Nanobody substitutions against an Alteromonadaceae integron gene cassette protein

Target, an integron gene cassette protein from Alteromonadaceae (possibly a single domain of it): MNRPHSRADHARRNTRRNPLRKSNSAQYENIDKQILALHQAMVKKLIAKPELRQHVIDTIELRYANGQLRHGGYLVWSCLMECIDDTPDSFIEGVLADTPQMRKLRRRTPFVNVLTEQEREQALLG

Starting binder, a nanobody (VHH) of 113 residues: EVQLVESGGGVVQPGGSLRLSCVASRISIKNHNMAWYRQTPGNQRDWLATILSTGLTKYADSVKGRFTVSRDNAKNTVYLQMNSLRPEDTALYYCRDLDNDYWGQGTLVTVSS

Modelled complex:
């Protein structure tokens, strides 16, 4: 008859939190914050996993060639991708910059297929 | 409105050096990514160098090793140091704020003997 109260409460709390994603109202209020949170996770993964970088570079080149990325944005993304190994802190700072240009560039990020769905969900939980 | 004013152009002999300046007004460039371009008559503007707000730089192959871009945020200024100048470097030189589609009026560099 002696059940561990704290263990059951802890397990139930963790289970509810894991399967329940926040509603669309949080997305309405914080779209740019969510994009930034995703980029915080993506910059870490791109530093840690060099094999993902070529797909990002190819995306930048393709979008520029197809007129889907303006020359100014192309220069910024290309410069950032070149610096990952030599100055990873500057790469992080540049991608995550809280400026109107970088907010606009992050909304159309070339960091496609960097995060798995699980990693994306974890980044948005904060 | 962002205003960019280039200066420091002039006439130099081949092998010479010039330092161009780009002074920004009505906006702090501290958080802006900046670039230099040049244009010869009848041609499109060619990109030369980029400097990010973080200080990271990238150069076109045609100027790598001869040109150096730098910034002084306290003076709200971007510089282009041009060394070992060649006649084919003769052009109108522009700076650009990459955050928007704004350009200066340019400064003329002529390299001739």
């Amino acid at each position: 008859m002696n059940r561990p109260h704290s263990r059951a409460d802890h397990a139930r709390r963790n289970t509810r939190r894991n399967p329940l994603r926040k509603s669309n109202s949080a997305q309405y209020e914080n779209i740019d914050k969510q994009i930034l949170a995703l980029h915080q996770a993506m910059v870490k993964k791109l530093i840690a996993k060099p094999e993902l970088r070529q797909h990002v570079i190819d995306t930048i080149e393709l979008r520029y060639a197809n007129g889907q990325l303006r020359h100014g944005g192309y220069l910024v993304w290309s410069c950032l991708m070149e610096c990952i190994d030599d100055t990873p802190d500057s790469f992080i700072e540049g991608v995550l910059a809280d400026t109107p240009q970088m907010r606009k560039l992050r909304r159309r990020t070339p960091f496609v297929n960097v995060l798995t769905e699980q990693e994306r969900e974890q980044a948005l939980l904060g | 409105e962002v205003q960019l004013v280039e200066s420091g152009g002039g006439v130099v002999q081949p092998g010479g050096s010039l330092r161009l300046s780009c002074v920004a007004s009505r906006i702090s460039i501290k958080n802006h990514n900046m670039a230099w371009y040049r244009q010869t008559p009848g041609n499109q503007r060619d990109w030369l160098a980029t400097i990010l707000s973080t200080g990271l730089t990238k150069y076109a192959d045609s100027v790598k090793g001869r040109f150096t871009v730098s910034r002084d945020n306290a003076k709200n200024t971007v510089y282009l140091q041009m060394n070992s100048l060649r006649p084919e470097d003769t052009a109108l030189y522009y700076c650009r704020d990459l955050d928007n589609d704004y350009w200066g009026q340019g400064t003329l560099v002529t390299v001739s003997s």

The site is largely helical. It includes the target's stretch from His71 to Cys83, with the nonpolar Leu75, Val76, Cys79 and Leu80, and extends to Ser90, Glu93 and Gln101. In the starting model, the binder's CDR2 lies against Val76, Cys79, Leu80, Glu82, Cys83, Ser90 and Glu93. Its framework residues Tyr37 and Trp47 cover the His71 end, while CDR1 and CDR3 both reach the target's Gln101. Residues are numbered sequentially along each chain, without an antibody numbering scheme.

All structures and binding effects described here are computed, and would have to be confirmed by experiment. Each step makes one or more substitutions in the binder and is compared with the parent sequence, meaning the best design up to that point.

Step 1. The predicted change in binding for T54S, L56T and D99K together is a large decrease. In the parent sequence, the CDR2 residues Thr54 and Leu56 rest on the target, the first on Glu93 and the second on Cys83 and Ser90, while Asp99 in CDR3 lies against the target's Gln101. The variant trims both CDR2 side chains and reverses a CDR3 charge. It has no reliable modelled pose, so the loss cannot be traced to one substitution, and none is kept.

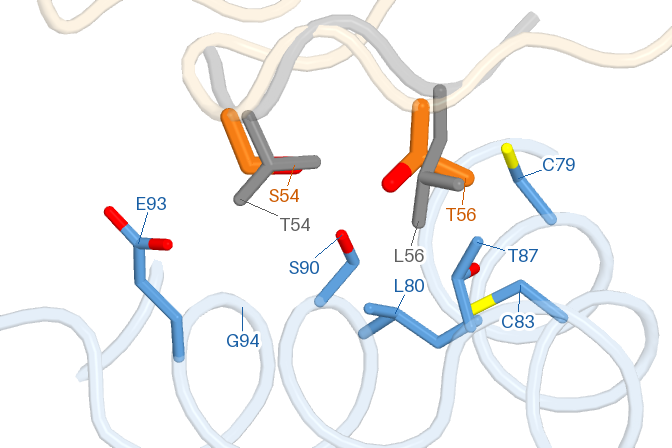
L56T and T54S near the target's Cys83, Ser90 and Glu93, with old side chains in gray, new ones in orange and target residues in blue. Each close-up shows one of several predicted models, with close polar atoms joined by dashes; the discussion ignores those that don't recur across predictions.

Step 2. Following L52Y, the complex with the target is predicted to be much less stable. The binder's Leu52, in CDR2, sits on a hydrophobic patch formed by the target's Val76, Cys79 and Leu80. With tyrosine there, no convincing bound arrangement emerges. The long, rigid ring and its polar hydroxyl probably fit poorly where leucine lies. Leu52 stays.

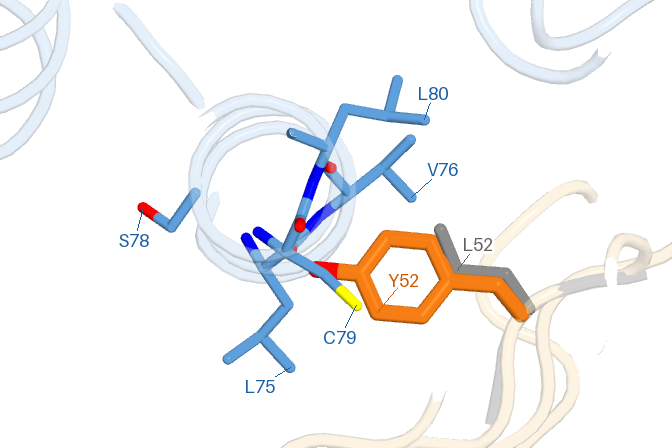
L52Y near the target's Val76, Cys79 and Leu80, with the variant overlaid on the parent's pose.

Step 3. With L52Q in place, predicted binding is much weaker than for the parent sequence. Glutamine is fairly close to leucine in size, but it brings an amide to the target's Val76, Cys79 and Leu80, whose side chains offer little hydrogen bonding to repay the loss of water. The binder's position again becomes uncertain. This suggests that polarity matters here as well as bulk, and the substitution is dropped.

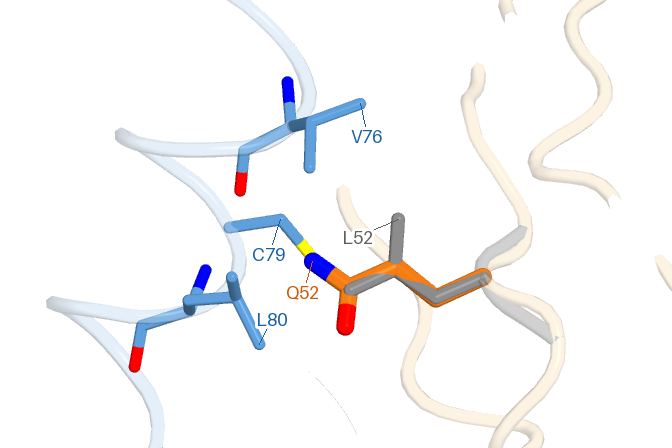
L52Q superimposed on the parent's pose, beside the target's Val76, Cys79 and Leu80.

Step 4. For L98D, the computed effect on binding is a large decrease. Leu98 in the binder's CDR3 presses on the target's Leu75, and its backbone forms a hydrogen bond with the target's Gln101. Aspartate only grazes Leu75, and the hydrogen bond is gone. Elsewhere, the binder's Asn33 loses its packing on Val76 and its Tyr37 loses packing on His71, while its Lys58 trades Glu82 for Leu75. A short, charged side chain seems a poor match for this nonpolar spot, with effects that spread across the interface. Leu98 is retained.

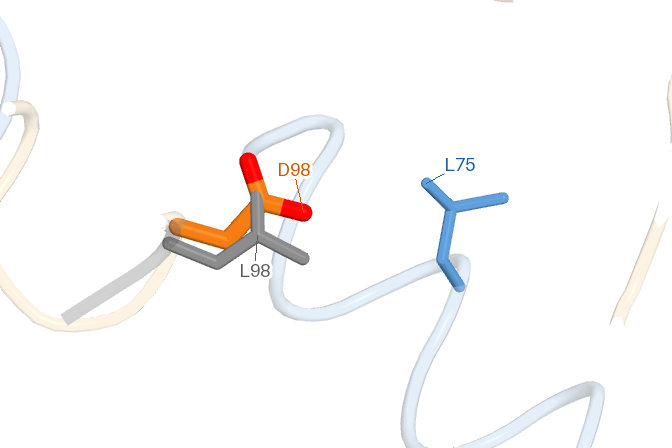
L98D and the target's Leu75, with the parent binder overlaid on the variant's pose.

Step 5. After L52V, the modelled complex is less stable. Valine keeps the contact with the target's Cys79 but no longer reaches Val76 or Leu80, and the binder's Trp47 comes away from the target's His71. The penalty is milder than for tyrosine or glutamine, plausibly because valine is still aliphatic and merely too short to span the patch. The parent sequence is unchanged.

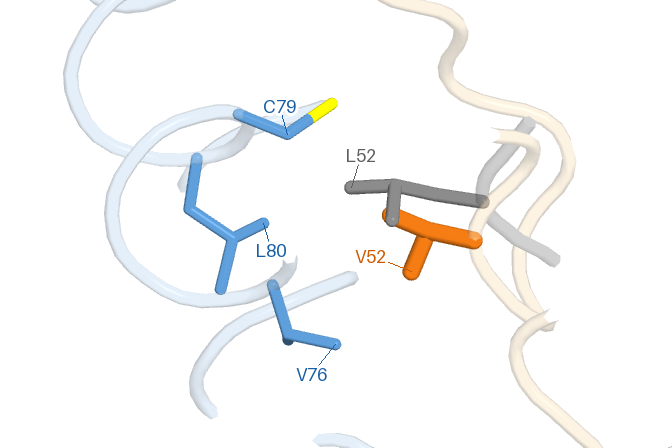
L52V against the target's Val76, Cys79 and Leu80.

Step 6. With L52S, L56T and D101Y in place, binding is expected to be far weaker than for the parent sequence. The variant gives up the leucine on the target's Val76, Cys79 and Leu80, along with the one on Cys83 and Ser90. It also replaces the binder's Asp101, a CDR3 residue in marginal contact with the target's Arg70. No dependable pose results. A small, polar serine at position 52 is a likely contributor, given the earlier steps, but the effects cannot be separated. The set is discarded.

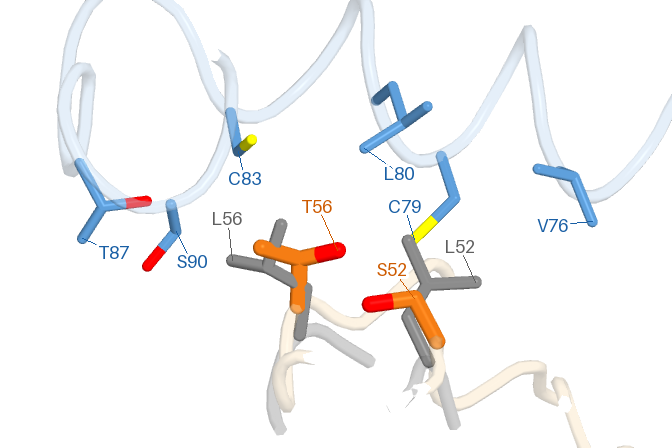
L56T and L52S with the target's Val76, Cys79, Leu80, Cys83 and Ser90.

Step 7. The predicted binding change for N33E is a large decrease. Asn33 in the binder's CDR1 touches the target's Val76 and hydrogen bonds to its Gln101. Glutamate preserves the Val76 contact but not the bond. Unlike an amide, its carboxylate cannot donate a hydrogen bond, and holding a charge beside a nonpolar residue is probably costly too. Asn33 remains.

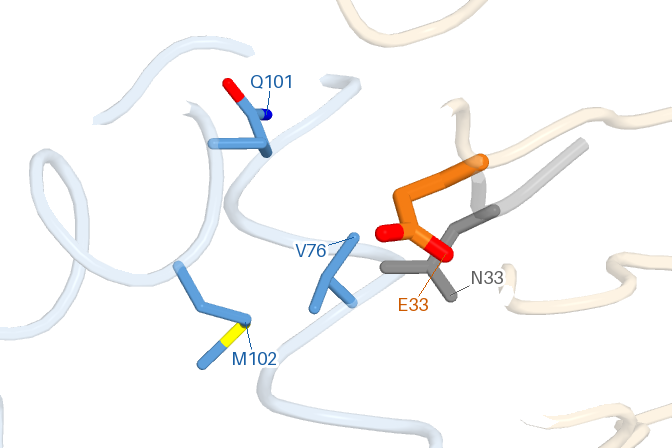
N33E near the target's Val76, Gln101 and Met102.

Step 8. Following K58R, the complex is predicted to be about equally stable. Lys58 in the binder's CDR2 lies along the target's Cys79 and Glu82. Arginine keeps those contacts, adds Ser78 and forms a salt bridge with Glu82. The additions bring no clear gain, perhaps because water competes for the charged groups. Either long, basic residue appears acceptable, and the parent sequence keeps its lysine.

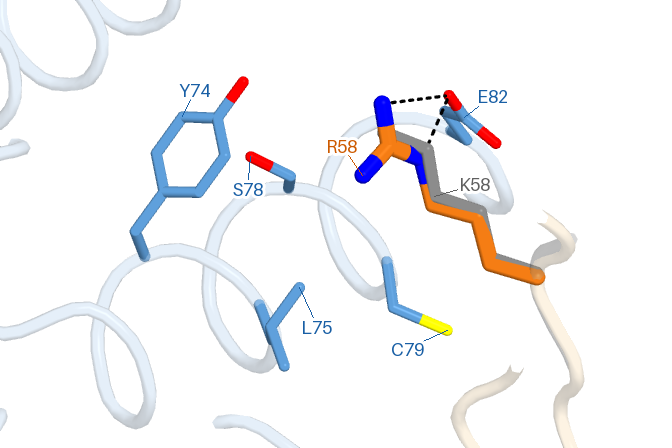
K58R alongside the target's Ser78, Cys79 and Glu82.

Step 9. With T54V in place, predicted binding is stronger than for the parent sequence. The binder's Thr54 contacts the target's Glu93, and valine contacts both Glu93 and Gly94. The two side chains have nearly the same shape, with a methyl group taking the place of the hydroxyl. Glycine leaves the helix surface open, and a nonpolar group probably settles there more easily than a hydroxyl that needs a partner. T54V is carried forward into the parent sequence.

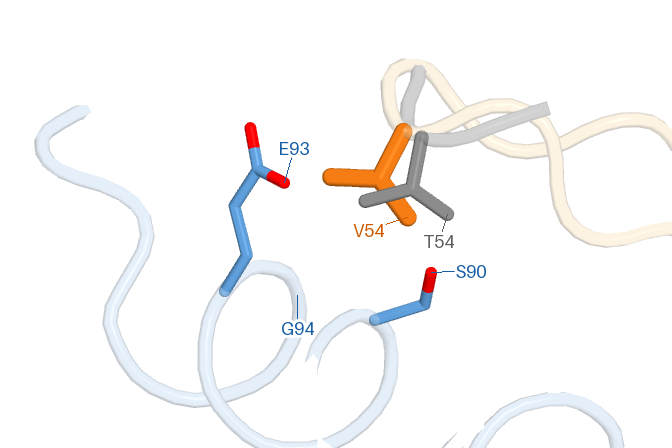
T54V next to the target's Ser90, Glu93 and Gly94.

Step 10. For N33E, R96Y and D99N together, the computed change in binding is a large decrease. The binder's Glu33 touches the target's Val76, as Asn33 does. In CDR3, Tyr96 loses the faint contact that Arg96 has with the target's His71, while Asn99 forms a hydrogen bond to the target's Gln101 where Asp99 simply rests against it. The binder's Lys58 also picks up Ser78. These contacts do not explain so large a drop. N33E, unfavorable alone in step 7, is a suspect. Since Asn33 has no hydrogen bond to lose in the current parent, any harm from it may come from the added charge. None of the substitutions is kept.

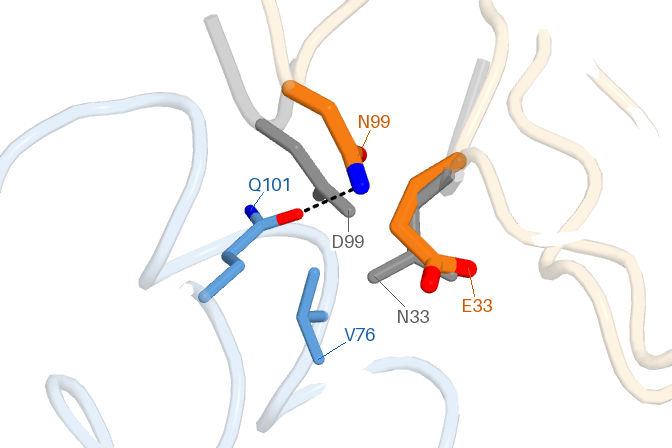
D99N and N33E near the target's Val76 and Gln101.

Step 11. Following L52T, T57I and N100K, the predicted complex is far less stable. The binder loses Leu52 from the hydrophobic patch, Thr57 from a glancing CDR2 contact with the target's Cys79, and Asn100 from a CDR3 hydrogen bond with the target's Gln101. The variant cannot be placed on the target with any certainty. Threonine is both short and polar, features that fare poorly at position 52, though the other substitutions may share the cost. The parent sequence stands.

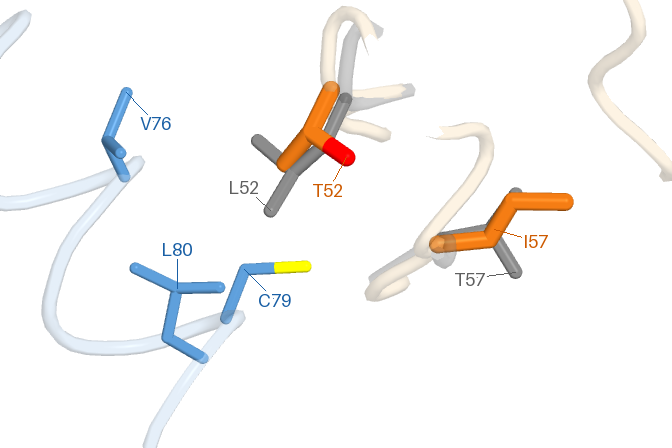
L52T and T57I beside the target's Val76, Cys79 and Leu80.

Step 12. With N33K, L52I and L98W in place, modelled binding is much weaker than for the parent sequence. Lysine brings a charge to the position facing the target's Val76, and isoleucine shifts the branch point of the side chain on the hydrophobic patch. Tryptophan adds considerable bulk where the binder's Leu98 now meets the target's Gly72 and Leu75. There is no trustworthy pose, and this combination does not show whether isoleucine alone would be tolerated. It is set aside.

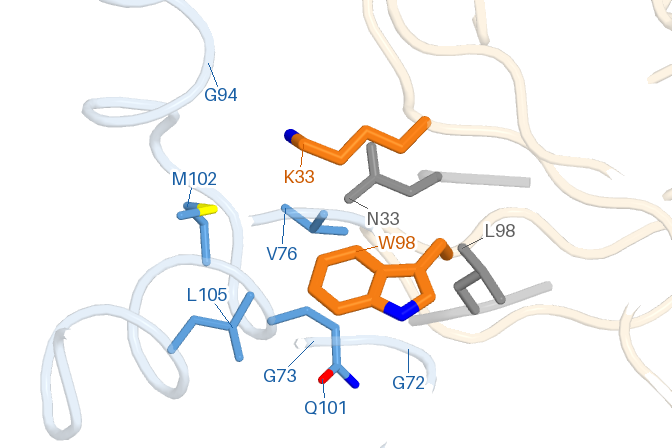
L98W and N33K with the target's Gly72, Val76, Gln101 and Met102.

Step 13. The expected change in binding for V54G, G55S and L98F is a large decrease. Glycine at binder position 54 gives up the packing on the target's Glu93 and Gly94. Its CDR2 neighbor at position 55 has no lasting contact as either glycine or serine, and Phe98 meets the target's Gly72 and Leu75 just as Leu98 does. Losing Val54 is the most visible cause, but moving a glycine could also reshape the loop, and the aromatic ring may fit less well. The variant is not adopted.

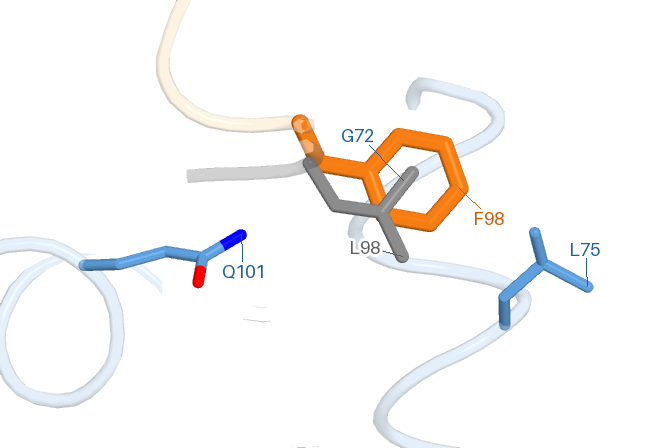
L98F against the target's Gly72, Leu75 and Gln101.

Step 14. Following L52Y, now made on the parent that carries Val54, the complex is predicted to be much less stable. As in step 2, exchanging the leucine on the target's Val76, Cys79 and Leu80 for tyrosine leaves the pose unresolved. The extra packing from the binder's Val54 apparently does not make up for it, and Leu52 stays.

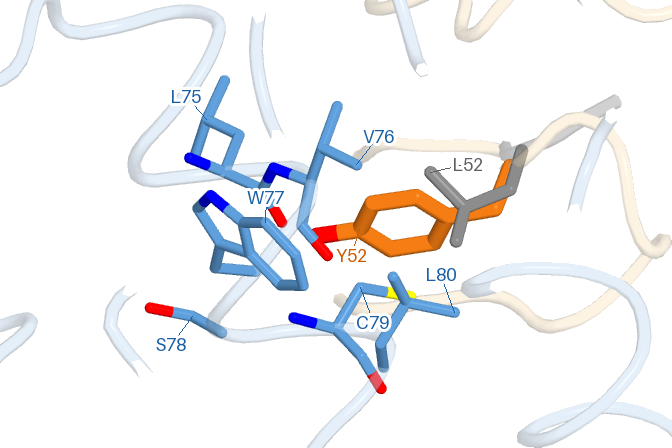
L52Y on the Val54 background, overlaid on the parent's pose near the target's Val76, Cys79 and Leu80.

Step 15. With N33K, L52V and L98R in place, computed binding is far weaker than for the parent sequence. The variant puts positive charges at the positions facing the target's Val76, Gly72 and Leu75, and shortens the side chain on the hydrophobic patch. No credible pose is found. L52V alone still gave a defined complex in step 5, on the earlier parent, so one or both charges probably add to the damage. Nothing is carried forward.

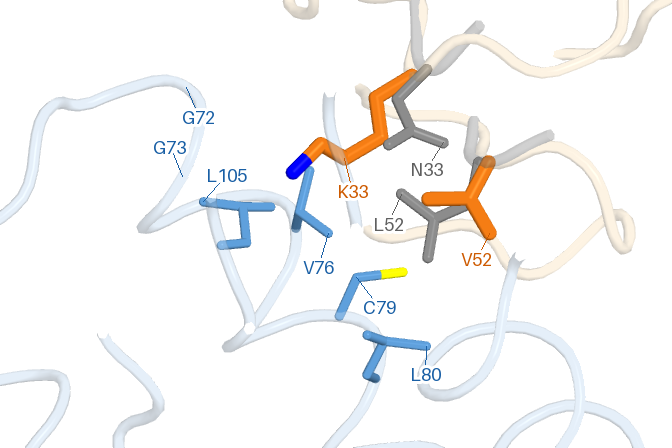
L52V and N33K superimposed on the parent's pose, near the target's Gly72, Val76, Cys79 and Leu80.

Step 16. For S28D, D99G and N100D together, the predicted change in binding is an increase. Binder position 28, in CDR1, stays clear of the target before and after. Gly99 only brushes the target's Gln101, where Asp99 lies against it, and Asp100 loses the hydrogen bond that Asn100 makes to that same residue. In return, the binder's Asn33 regains its hydrogen bond to Gln101, and its Arg96 forms one with the target's His71. A more flexible CDR3 may let these neighbors settle into place, but no single substitution can be credited. All three enter the parent sequence.

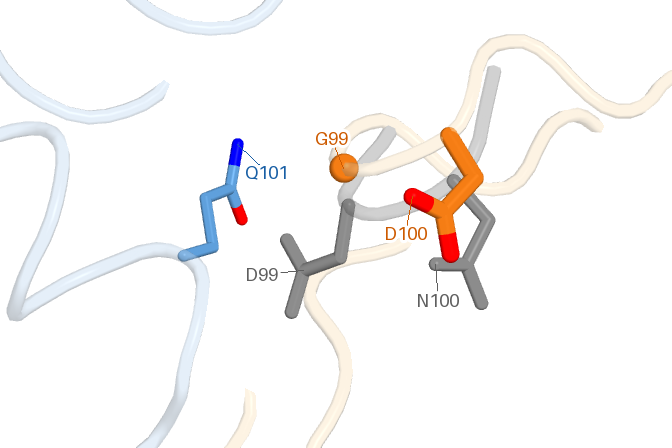
D99G and N100D near the target's Gln101.

Step 17. Following G99H, the modelled complex is less stable. Histidine restores close contact between binder position 99 and the target's Gln101, which glycine hardly reaches, so the contacts alone do not explain the decline. The loop may prefer the backbone freedom of glycine, or a side chain here may hinder other approaches to Gln101. Gly99 is retained.

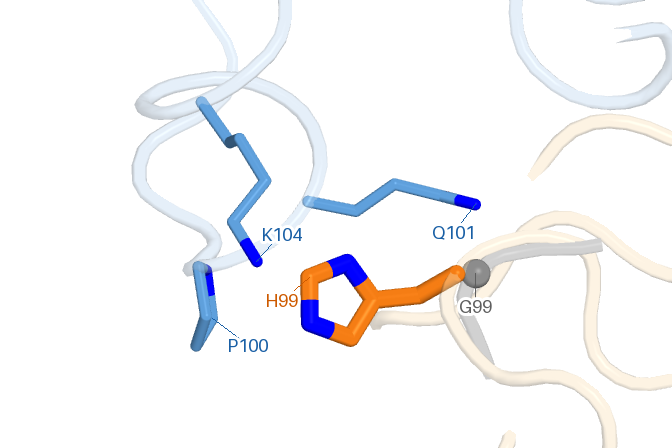
G99H beside the target's Pro100, Gln101 and Lys104.

Step 18. With L56A in place, predicted binding is stronger than for the parent sequence. The binder's Leu56 touches the target's Cys83 and Ser90, whereas alanine keeps only Cys83. Other CDR2 residues gain contacts with the target: Thr50 with Cys79, Val54 with Ser90 and Lys58 with Ser78. The binder's Arg96 loses its hydrogen bond to His71, and its Asp101 loses a salt bridge with the target's Arg70. The smaller side chain seems to let CDR2 sit more snugly on the helices, outweighing those polar losses. Threonine here appeared only in the combinations of steps 1 and 6, so its own effect is unknown. L56A is kept.

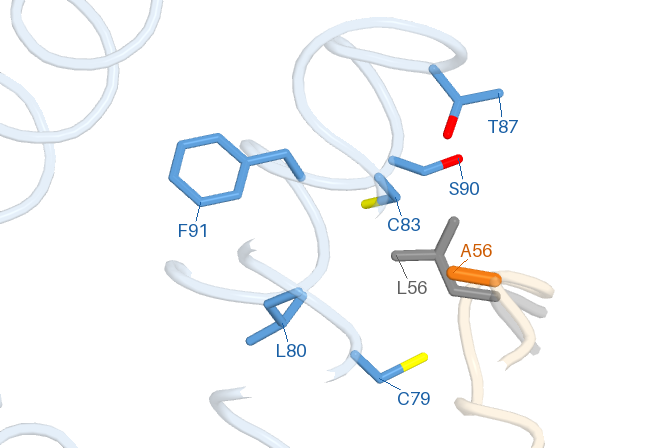
L56A with the target's Cys79, Cys83 and Ser90.

The best design overall carries S28D, T54V, L56A, D99G and N100D. It is predicted to bind far better than the starting nanobody, and its interface is modelled with confidence.

Final sequence: EVQLVESGGGVVQPGGSLRLSCVASRIDIKNHNMAWYRQTPGNQRDWLATILSVGATKYADSVKGRFTVSRDNAKNTVYLQMNSLRPEDTALYYCRDLGDDYWGQGTLVTVSS

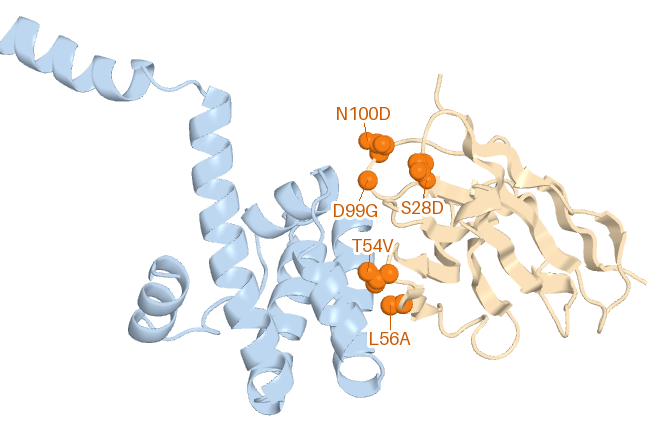
The whole final complex, with the target in pale blue, the binder in pale orange and the side chains that differ from the start as orange spheres.

For this target, the predictions favor a binder that covers the nonpolar helix face with closely fitting aliphatic side chains. Leucine suits position 52, spanning the target's Val76, Cys79 and Leu80, and also position 98, where it meets Gly72 and Leu75 and its backbone bonds to Gln101. Around this core, the predictions favor valine at 54 against the target's Ser90, Glu93 and Gly94, and a small alanine at 56 against Cys83. Position 33 is best left as a neutral asparagine between the target's Val76 and Gln101, while position 58 takes lysine or arginine beside Glu82. The framework residues Tyr37 and Trp47 cover the target's His71, with Trp47 also on Leu75, though neither was varied.

The predictions disfavor shorter, polar or aromatic replacements for Leu52, acidic residues at 33 or 98, and histidine in place of Gly99. Basic residues at 33 or 98, large rings at 98 and the removal of Val54 also look risky, but that evidence comes only from combined substitutions. An added contact or salt bridge does not by itself mean better predicted binding, and a smaller side chain can help when it lets its neighbors fit.